Scientist: The target is a small bacterial metal-binding protein: MKDLHCRDVGLNCDFVARGEDENEIVKQAGRHAQQAHGMTVTQELTETVRGLIHDESSEAHRQSMARR

The starting design is a minibinder: SFAASLSREERRRVREVRDWLLREQRRRGTSRAAARRILREAKRRFGGRIAEFLAEQERRAEAQPNLKDDAYLGQVIIGVNFLLRRIEEAEAS

Predicted structure:
């Protein structure tokens, strides 16, 4: 299981995309960014998101779960 | 490429400005006015090529007609994260 935190991308919001497949996480994040923030979904956004996806077993994920 | 043209020190400072922007956003909020003040301070504090890069990211954010105020600084931070990704790729090759 993997996740992406909106805060790690640079947005001040609590949204978290989750899934096993990175492509699904990228799609969730793009939809959220467009709907919640009015952002154009670009290659820059997509590549940034992909680079910040974490496995749930990571320490960063554990700390993000604590902040929810 | 812009990433490849940066000195070792400039690359290090790109990470520093990202962290500084994230901290300032958390502390000062996401209004458009706050974002503009934060970015002005970042350009003054970091200067040089980093200030030029941030100014370009500001211009690109201003060009997005539907971008909400709460994502203006975030759009710039995304640009910085993308630059860091390109720096890491250049260093790995």
């Amino acid at each position: 299981m993997k996740d992406l935190h909106c805060r790690d991308v640079g947005l001040n919001c609590d949204f978290v995309a989750r899934g096993e497949d990175e492509n699904e996480i990228v799609k969730q994040a793009g939809r959220h960014a467009q709907q919640a923030h009015g952002m154009t979904v670009t290659q820059e956004l997509t590549e940034t998101v992909r680079g910040l996806i974490h496995d749930e077993s990571s320490e960063a994920h554990r700390q993000s779960m604590a902040r929810r | 490429s812009f990433a490849a043209s940066l000195s070792r020190e400039e690359r290090r400072r790109v990470r520093e400005v990202r962290d500084w922007l994230l901290r300032e956003q958390r502390r000062r909020g996401t209004s458009r006015a706050a974002a503009r003040r934060i970015l002005r301070e970042a350009k003054r504090r970091f200067g040089g090529r980093i200030a030029e890069f941030l100014a370009e990211q500001e211009r690109r954010a201003e060009a997005q007609p539907n971008l909400k105020d709460d994502a203006y600084l975030g759009q710039v931070i995304i640009g910085v994260n993308f630059l860091l990704r390109r720096i890491e790729e250049a260093e790995a090759s």

How does it sit?

Colleague: The structures and outcomes here all come from computation, with no affinity measured. The binder's fourth helix lies across the target's Val9, Met39, Glu44, Leu45, Glu47 and Thr48. The loop before that helix hydrogen-bonds along the target's backbone from Ala36 to Thr40, while the binder's first helix reaches the target's Gly10 and Asn12.

Scientist: The first trial is R60N+K68V+A71K. Arg60 forms a salt bridge with the target's Glu44, Lys68 touches its Ala36 and His37, and Ala71 rests on its His37. What happens?

Colleague: Predicted affinity falls sharply. Lys71 reaches the target's Leu11 and Asn12, but Asn60 loses the salt bridge and Val68 loses the target's Ala36. Those losses may outweigh the gain, though no substitution is isolated.

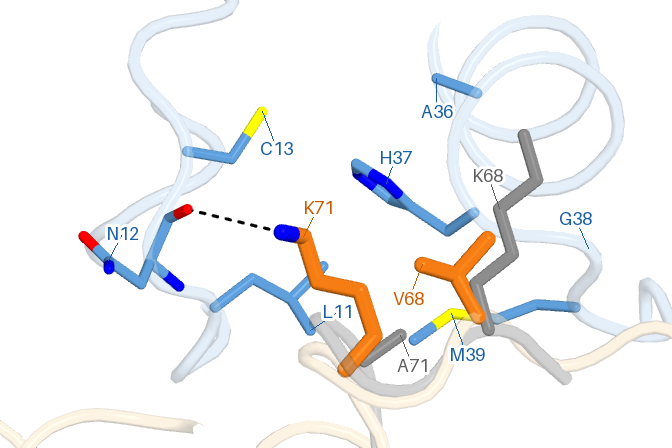
K68V and A71K near the target's Leu11, Asn12, Ala36 and His37, with old side chains gray, new ones orange and target residues blue. Each close-up shows one of several predicted models, with close polar atoms joined by dashes; a bond that most other predictions lack is treated as absent in the text.

Scientist: Next is Q57K+N81R. Gln57 grazes the target's Glu44, and Asn81 bonds to its Val9 backbone and lies against its Thr48.

Colleague: The pair is expected to help and becomes the running best. Lys57 makes a salt bridge with the target's Glu44. Arg81 keeps the old contacts and extends to the target's Asp8 backbone and Leu52. Charge pairing and longer reach probably contribute, in unknown shares.

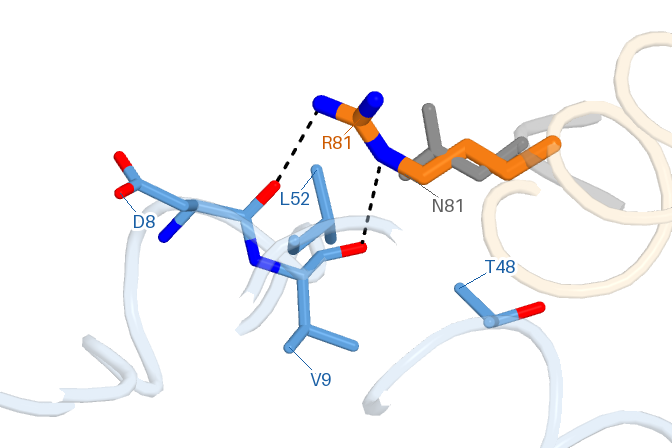
N81R with the target's Asp8, Val9, Thr48 and Leu52.

Scientist: What about L22M? Leu22, in the first helix, only brushes the target's Gly10.

Colleague: Predicted affinity rises, so Met22 is carried forward. It lightly touches the target's Arg7, Asp8 and Gly10. Flexible, unbranched methionine may fit this edge better, though such faint contacts explain little.

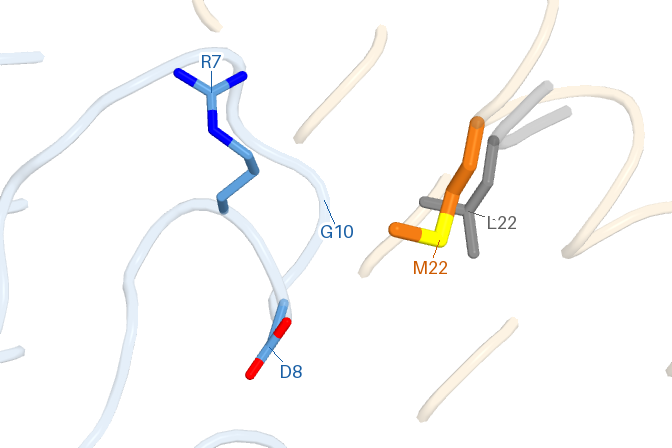
L22M with the target's Arg7, Asp8 and Gly10.

Scientist: And E89R? Glu89, late in the fourth helix, has no stable contact with the target.

Colleague: The model sees essentially no change, and the running best stands. Arg89 gains a salt bridge with the target's Glu47, but an exposed ion pair may add little when water competes for both charges.

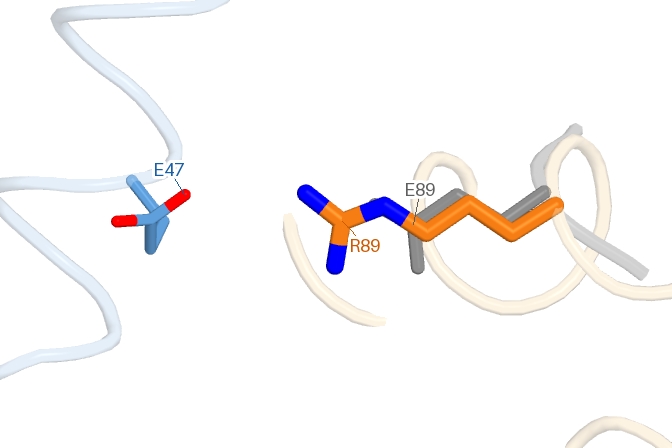
E89R with the target's Glu47.

Scientist: Suppose it comes as R15L+E89R. Arg15 also lacks a steady partner on the target.

Colleague: Predicted affinity again stays level, and neither is kept. Arg89 makes the same bridge, while Leu15 remains off the interface.

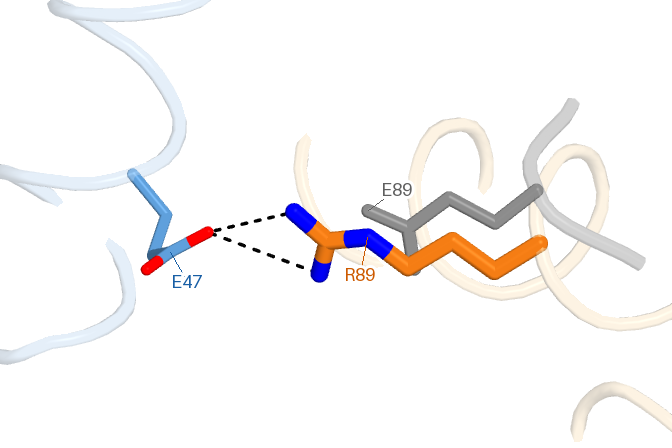
E89R, from the paired trial, with the target's Glu47.

Scientist: Then R15L+Q75H, where Gln75 lies against the target's Met39?

Colleague: That combination is expected to hurt and is dropped. His75 still touches the target's Met39, and Leu15 has no partner. Since R15L seemed harmless before, the stiffer histidine is a suspect, but the contacts don't show why.

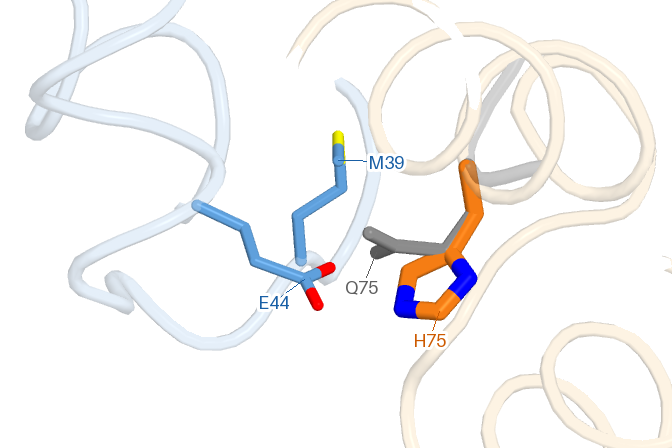
Q75H with the target's Met39 and Glu44.

Scientist: How does R60E fare? In the running best, Arg60 no longer holds a steady contact with the target.

Colleague: Predicted binding is about the same, and Arg60 stays. Glu60 puts a negative charge near the target's Glu44, apparently tolerated, perhaps because the binder's Lys57 now pairs with that acid.

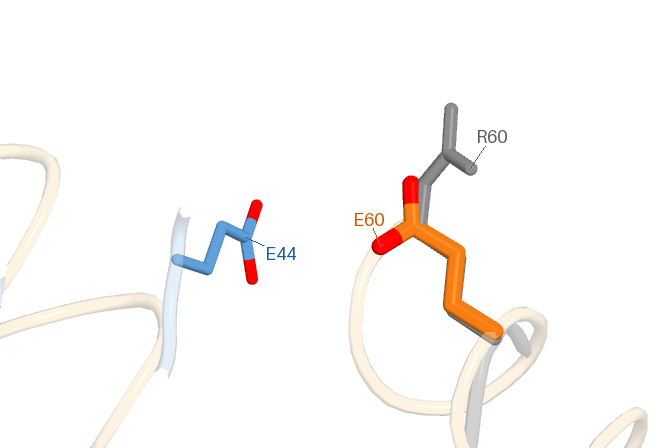
R60E with the target's Glu44.

Scientist: Consider R81E+F82S. Arg81 bonds to the target's Asp8 and Val9 backbone and leans on its Thr48 and Leu52. Phe82 covers its Glu44 and Glu47.

Colleague: This design is less likely to bind, by the model, and is set aside. Glu81 retains only the target's Thr48, and Ser82 only its Glu44. Glutamate cannot donate hydrogen bonds to backbone carbonyls, and serine covers little surface, so either could be responsible.

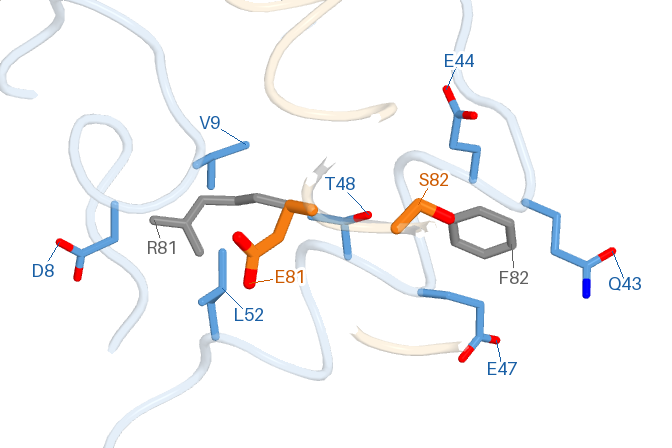
R81E and F82S with the target's Asp8, Val9, Glu44, Glu47, Thr48 and Leu52.

Scientist: What of L67M+R85H? Leu67 pairs backbones with the target's Gly38 and nestles against its Met39, while Arg85 lies along its Glu47.

Colleague: Predicted affinity drops, so both are rejected. Met67 keeps the backbone bond but loses the target's Met39, and the shorter His85 hardly reaches its Glu47. Reduced packing at either site is a plausible cause.

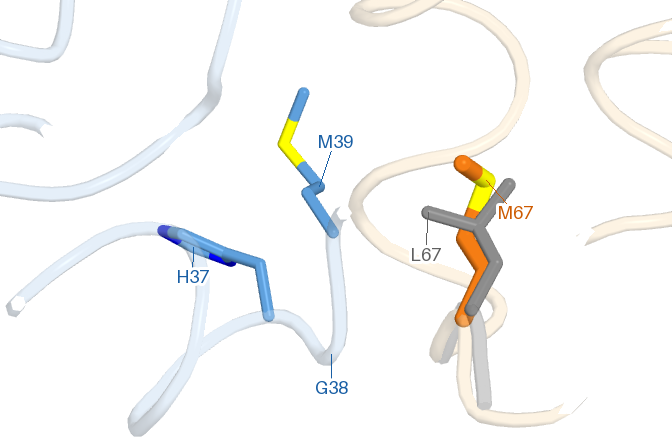
L67M with the target's His37, Gly38 and Met39.

Scientist: Now W20Y+T30S+D69P. Thr30 touches the target's Asn12, while Trp20 and Asp69 make no lasting contact with the target.

Colleague: By the model, this one is more likely to bind, and it becomes the running best. Ser30 adds a hydrogen bond to the target's Asn12. Tyr20 and Pro69 stay off the interface, although proline might steady the start of the fourth helix. The credit can't be divided.

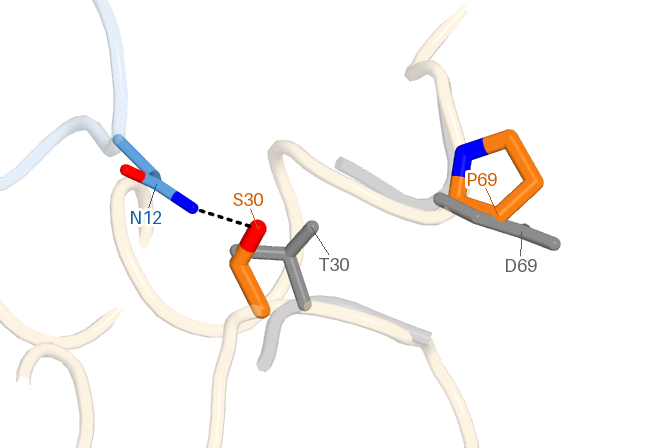
T30S and D69P, shown with the target's Asn12.

Scientist: And L67S alone? Leu67 still holds the target's Gly38 and Met39.

Colleague: It is expected to hurt badly and isn't kept. Ser67 merely skims the target's His37 and Gly38, losing the backbone bond and the packing. The binder's Ile78 also loses the target's Met39, and new hydrogen bonds nearby don't compensate. Leucine's branched, nonpolar side chain probably anchors this loop.

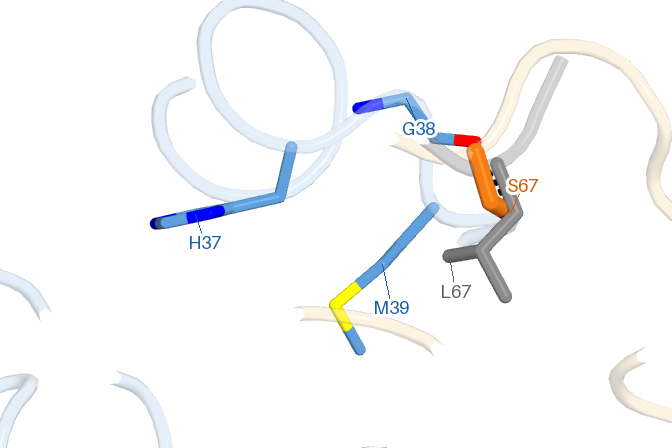
L67S with the target's His37, Gly38 and Met39.

Scientist: What does R86K do? Arg86 just grazes the target's Gln43 and Glu47.

Colleague: It leaves predicted affinity much as it was, so Arg86 remains. Lys86 forms a salt bridge with the target's Glu47. As with Arg89, another partner for that acid seems to offer little.

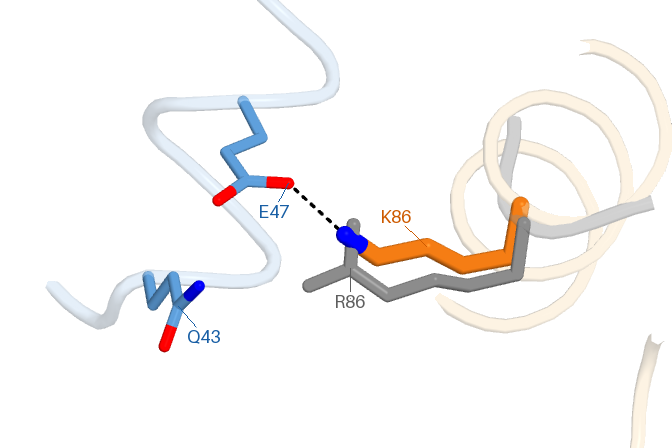
R86K with the target's Gln43 and Glu47.

Scientist: Take Q64T+G74R+F82N. Gln64 bonds to the target's Thr40 backbone, Gly74 lightly meets its Gly10, Leu11 and Met39, and Phe82 covers its Glu44 and Glu47.

Colleague: Predicted affinity plunges, and the variant is discarded. The model can't place it reliably, so its contacts are unknown. Arginine may crowd the space glycine left, while the other substitutions could sacrifice a hydrogen bond and aromatic packing.

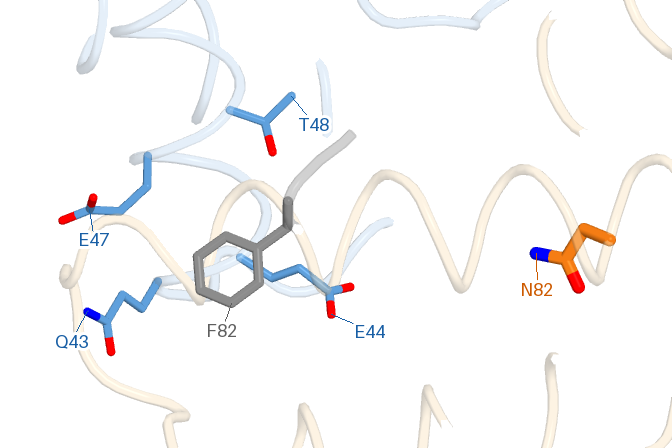
F82N laid onto the earlier design's pose, with the target's Gln43, Glu44, Glu47 and Thr48.

Scientist: How about Q75H+F82Y? Gln75 rests on the target's Met39, and Phe82 on its Glu44 and Glu47.

Colleague: The prediction hardly moves, and the running best holds. His75 keeps its contact. Tyr82 preserves the ring's packing and adds a hydrogen bond to the target's Gln43. Both may be neutral, or tyrosine may offset a cost from histidine.

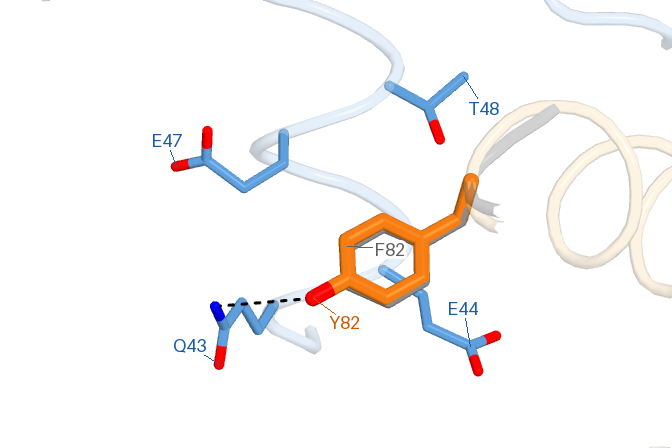
F82Y with the target's Gln43, Glu44, Glu47 and Thr48.

Scientist: Next, K57P+I77L+F82I. Lys57 bridges to the target's Glu44, Ile77 sits on its Gly10, and Phe82 spans its Glu44 and Glu47.

Colleague: This is far less likely to bind, by the model, and none is adopted. Leu77 and Ile82 keep their partners, but Pro57 loses the salt bridge and may distort the third helix. The binder's Gln75 and Ile78 also lose the target's Met39, suggesting a wider shift.

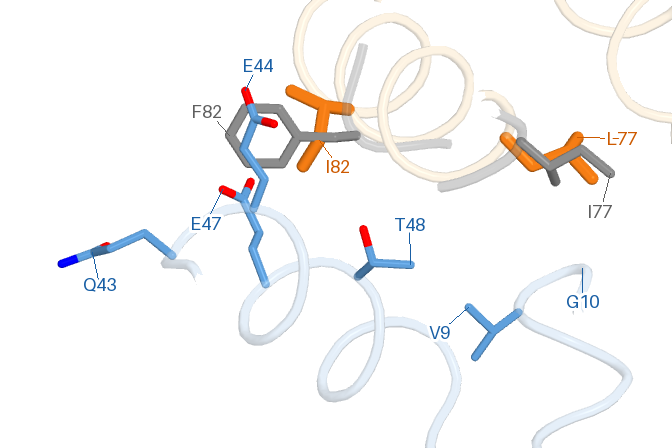
F82I and I77L with the target's Gly10, Glu44 and Glu47.

Scientist: And A71I+G79V? Ala71 touches the target's His37, and Gly79 scarcely meets its Glu44.

Colleague: Predicted affinity falls steeply, so the running best is unchanged. Ile71 reaches the target's Leu11, His37 and Met39, and Val79 presses on its Glu44. Yet the binder's Leu67 loses its backbone bond, and its Ser30 and Gln75 lose packing. The added bulk may pry neighboring contacts apart.

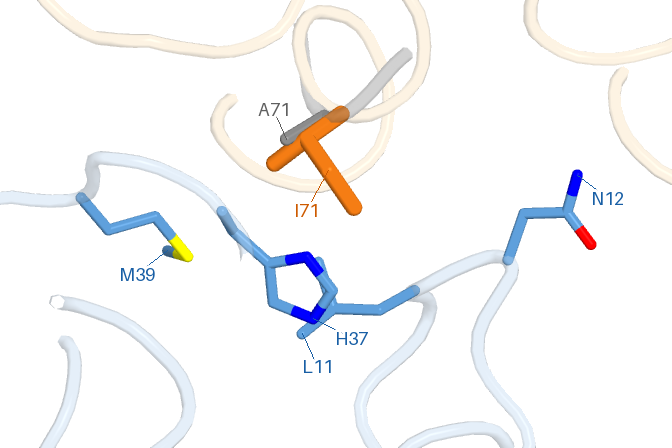
A71I with the target's Leu11, Asn12, His37 and Met39.

Scientist: Which design is best overall?

Colleague: The one carrying L22M, Q57K+N81R and W20Y+T30S+D69P. It has a confidently modelled interface and is predicted to bind far better than the start: SFAASLSREERRRVREVRDYLMREQRRRGSSRAAARRILREAKRRFGGRIAEFLAEKERRAEAQPNLKPDAYLGQVIIGVRFLLRRIEEAEAS

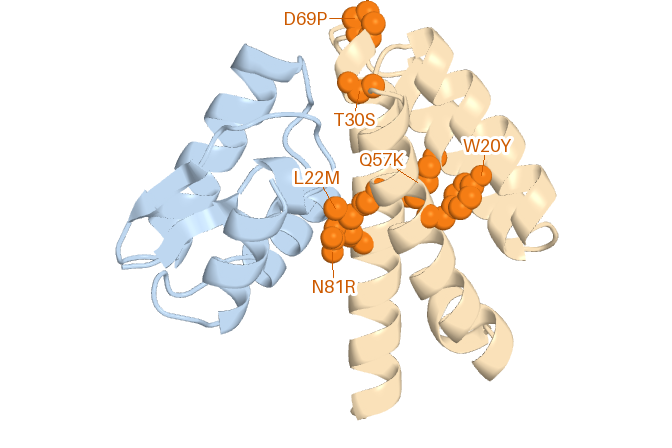
The final complex, with the target pale blue, the binder pale orange and side chains that differ from the start as orange spheres.

Scientist: So what does this target want from a binder?

Colleague: The predictions favor nonpolar cover for the target's Met39, supplied by the binder's Leu67 and Ile78, with the latter also reaching the target's Val9, Leu45 and Thr48. The binder's loop should keep its backbone bonds to the target's His37 and Gly38. Leu67 has the clearest individual support.

Around that core, they favor the binder's Lys57 against the target's Glu44, a long hydrogen-bond donor like Arg81 toward its Asp8 backbone, and an aromatic ring at binder position 82 over its Glu44 and Glu47. The binder's Ser30 suits the target's Asn12. Those preferences come from combined substitutions, whereas the binder's Met22, beside the target's Asp8 and Gly10, is predicted to help on its own.

The predictions argue against a small polar residue at binder position 67 and, less directly, against proline at 57 or bulk at 71, 74 and 79. Extra salt bridges to the target's Glu47 bring no expected gain.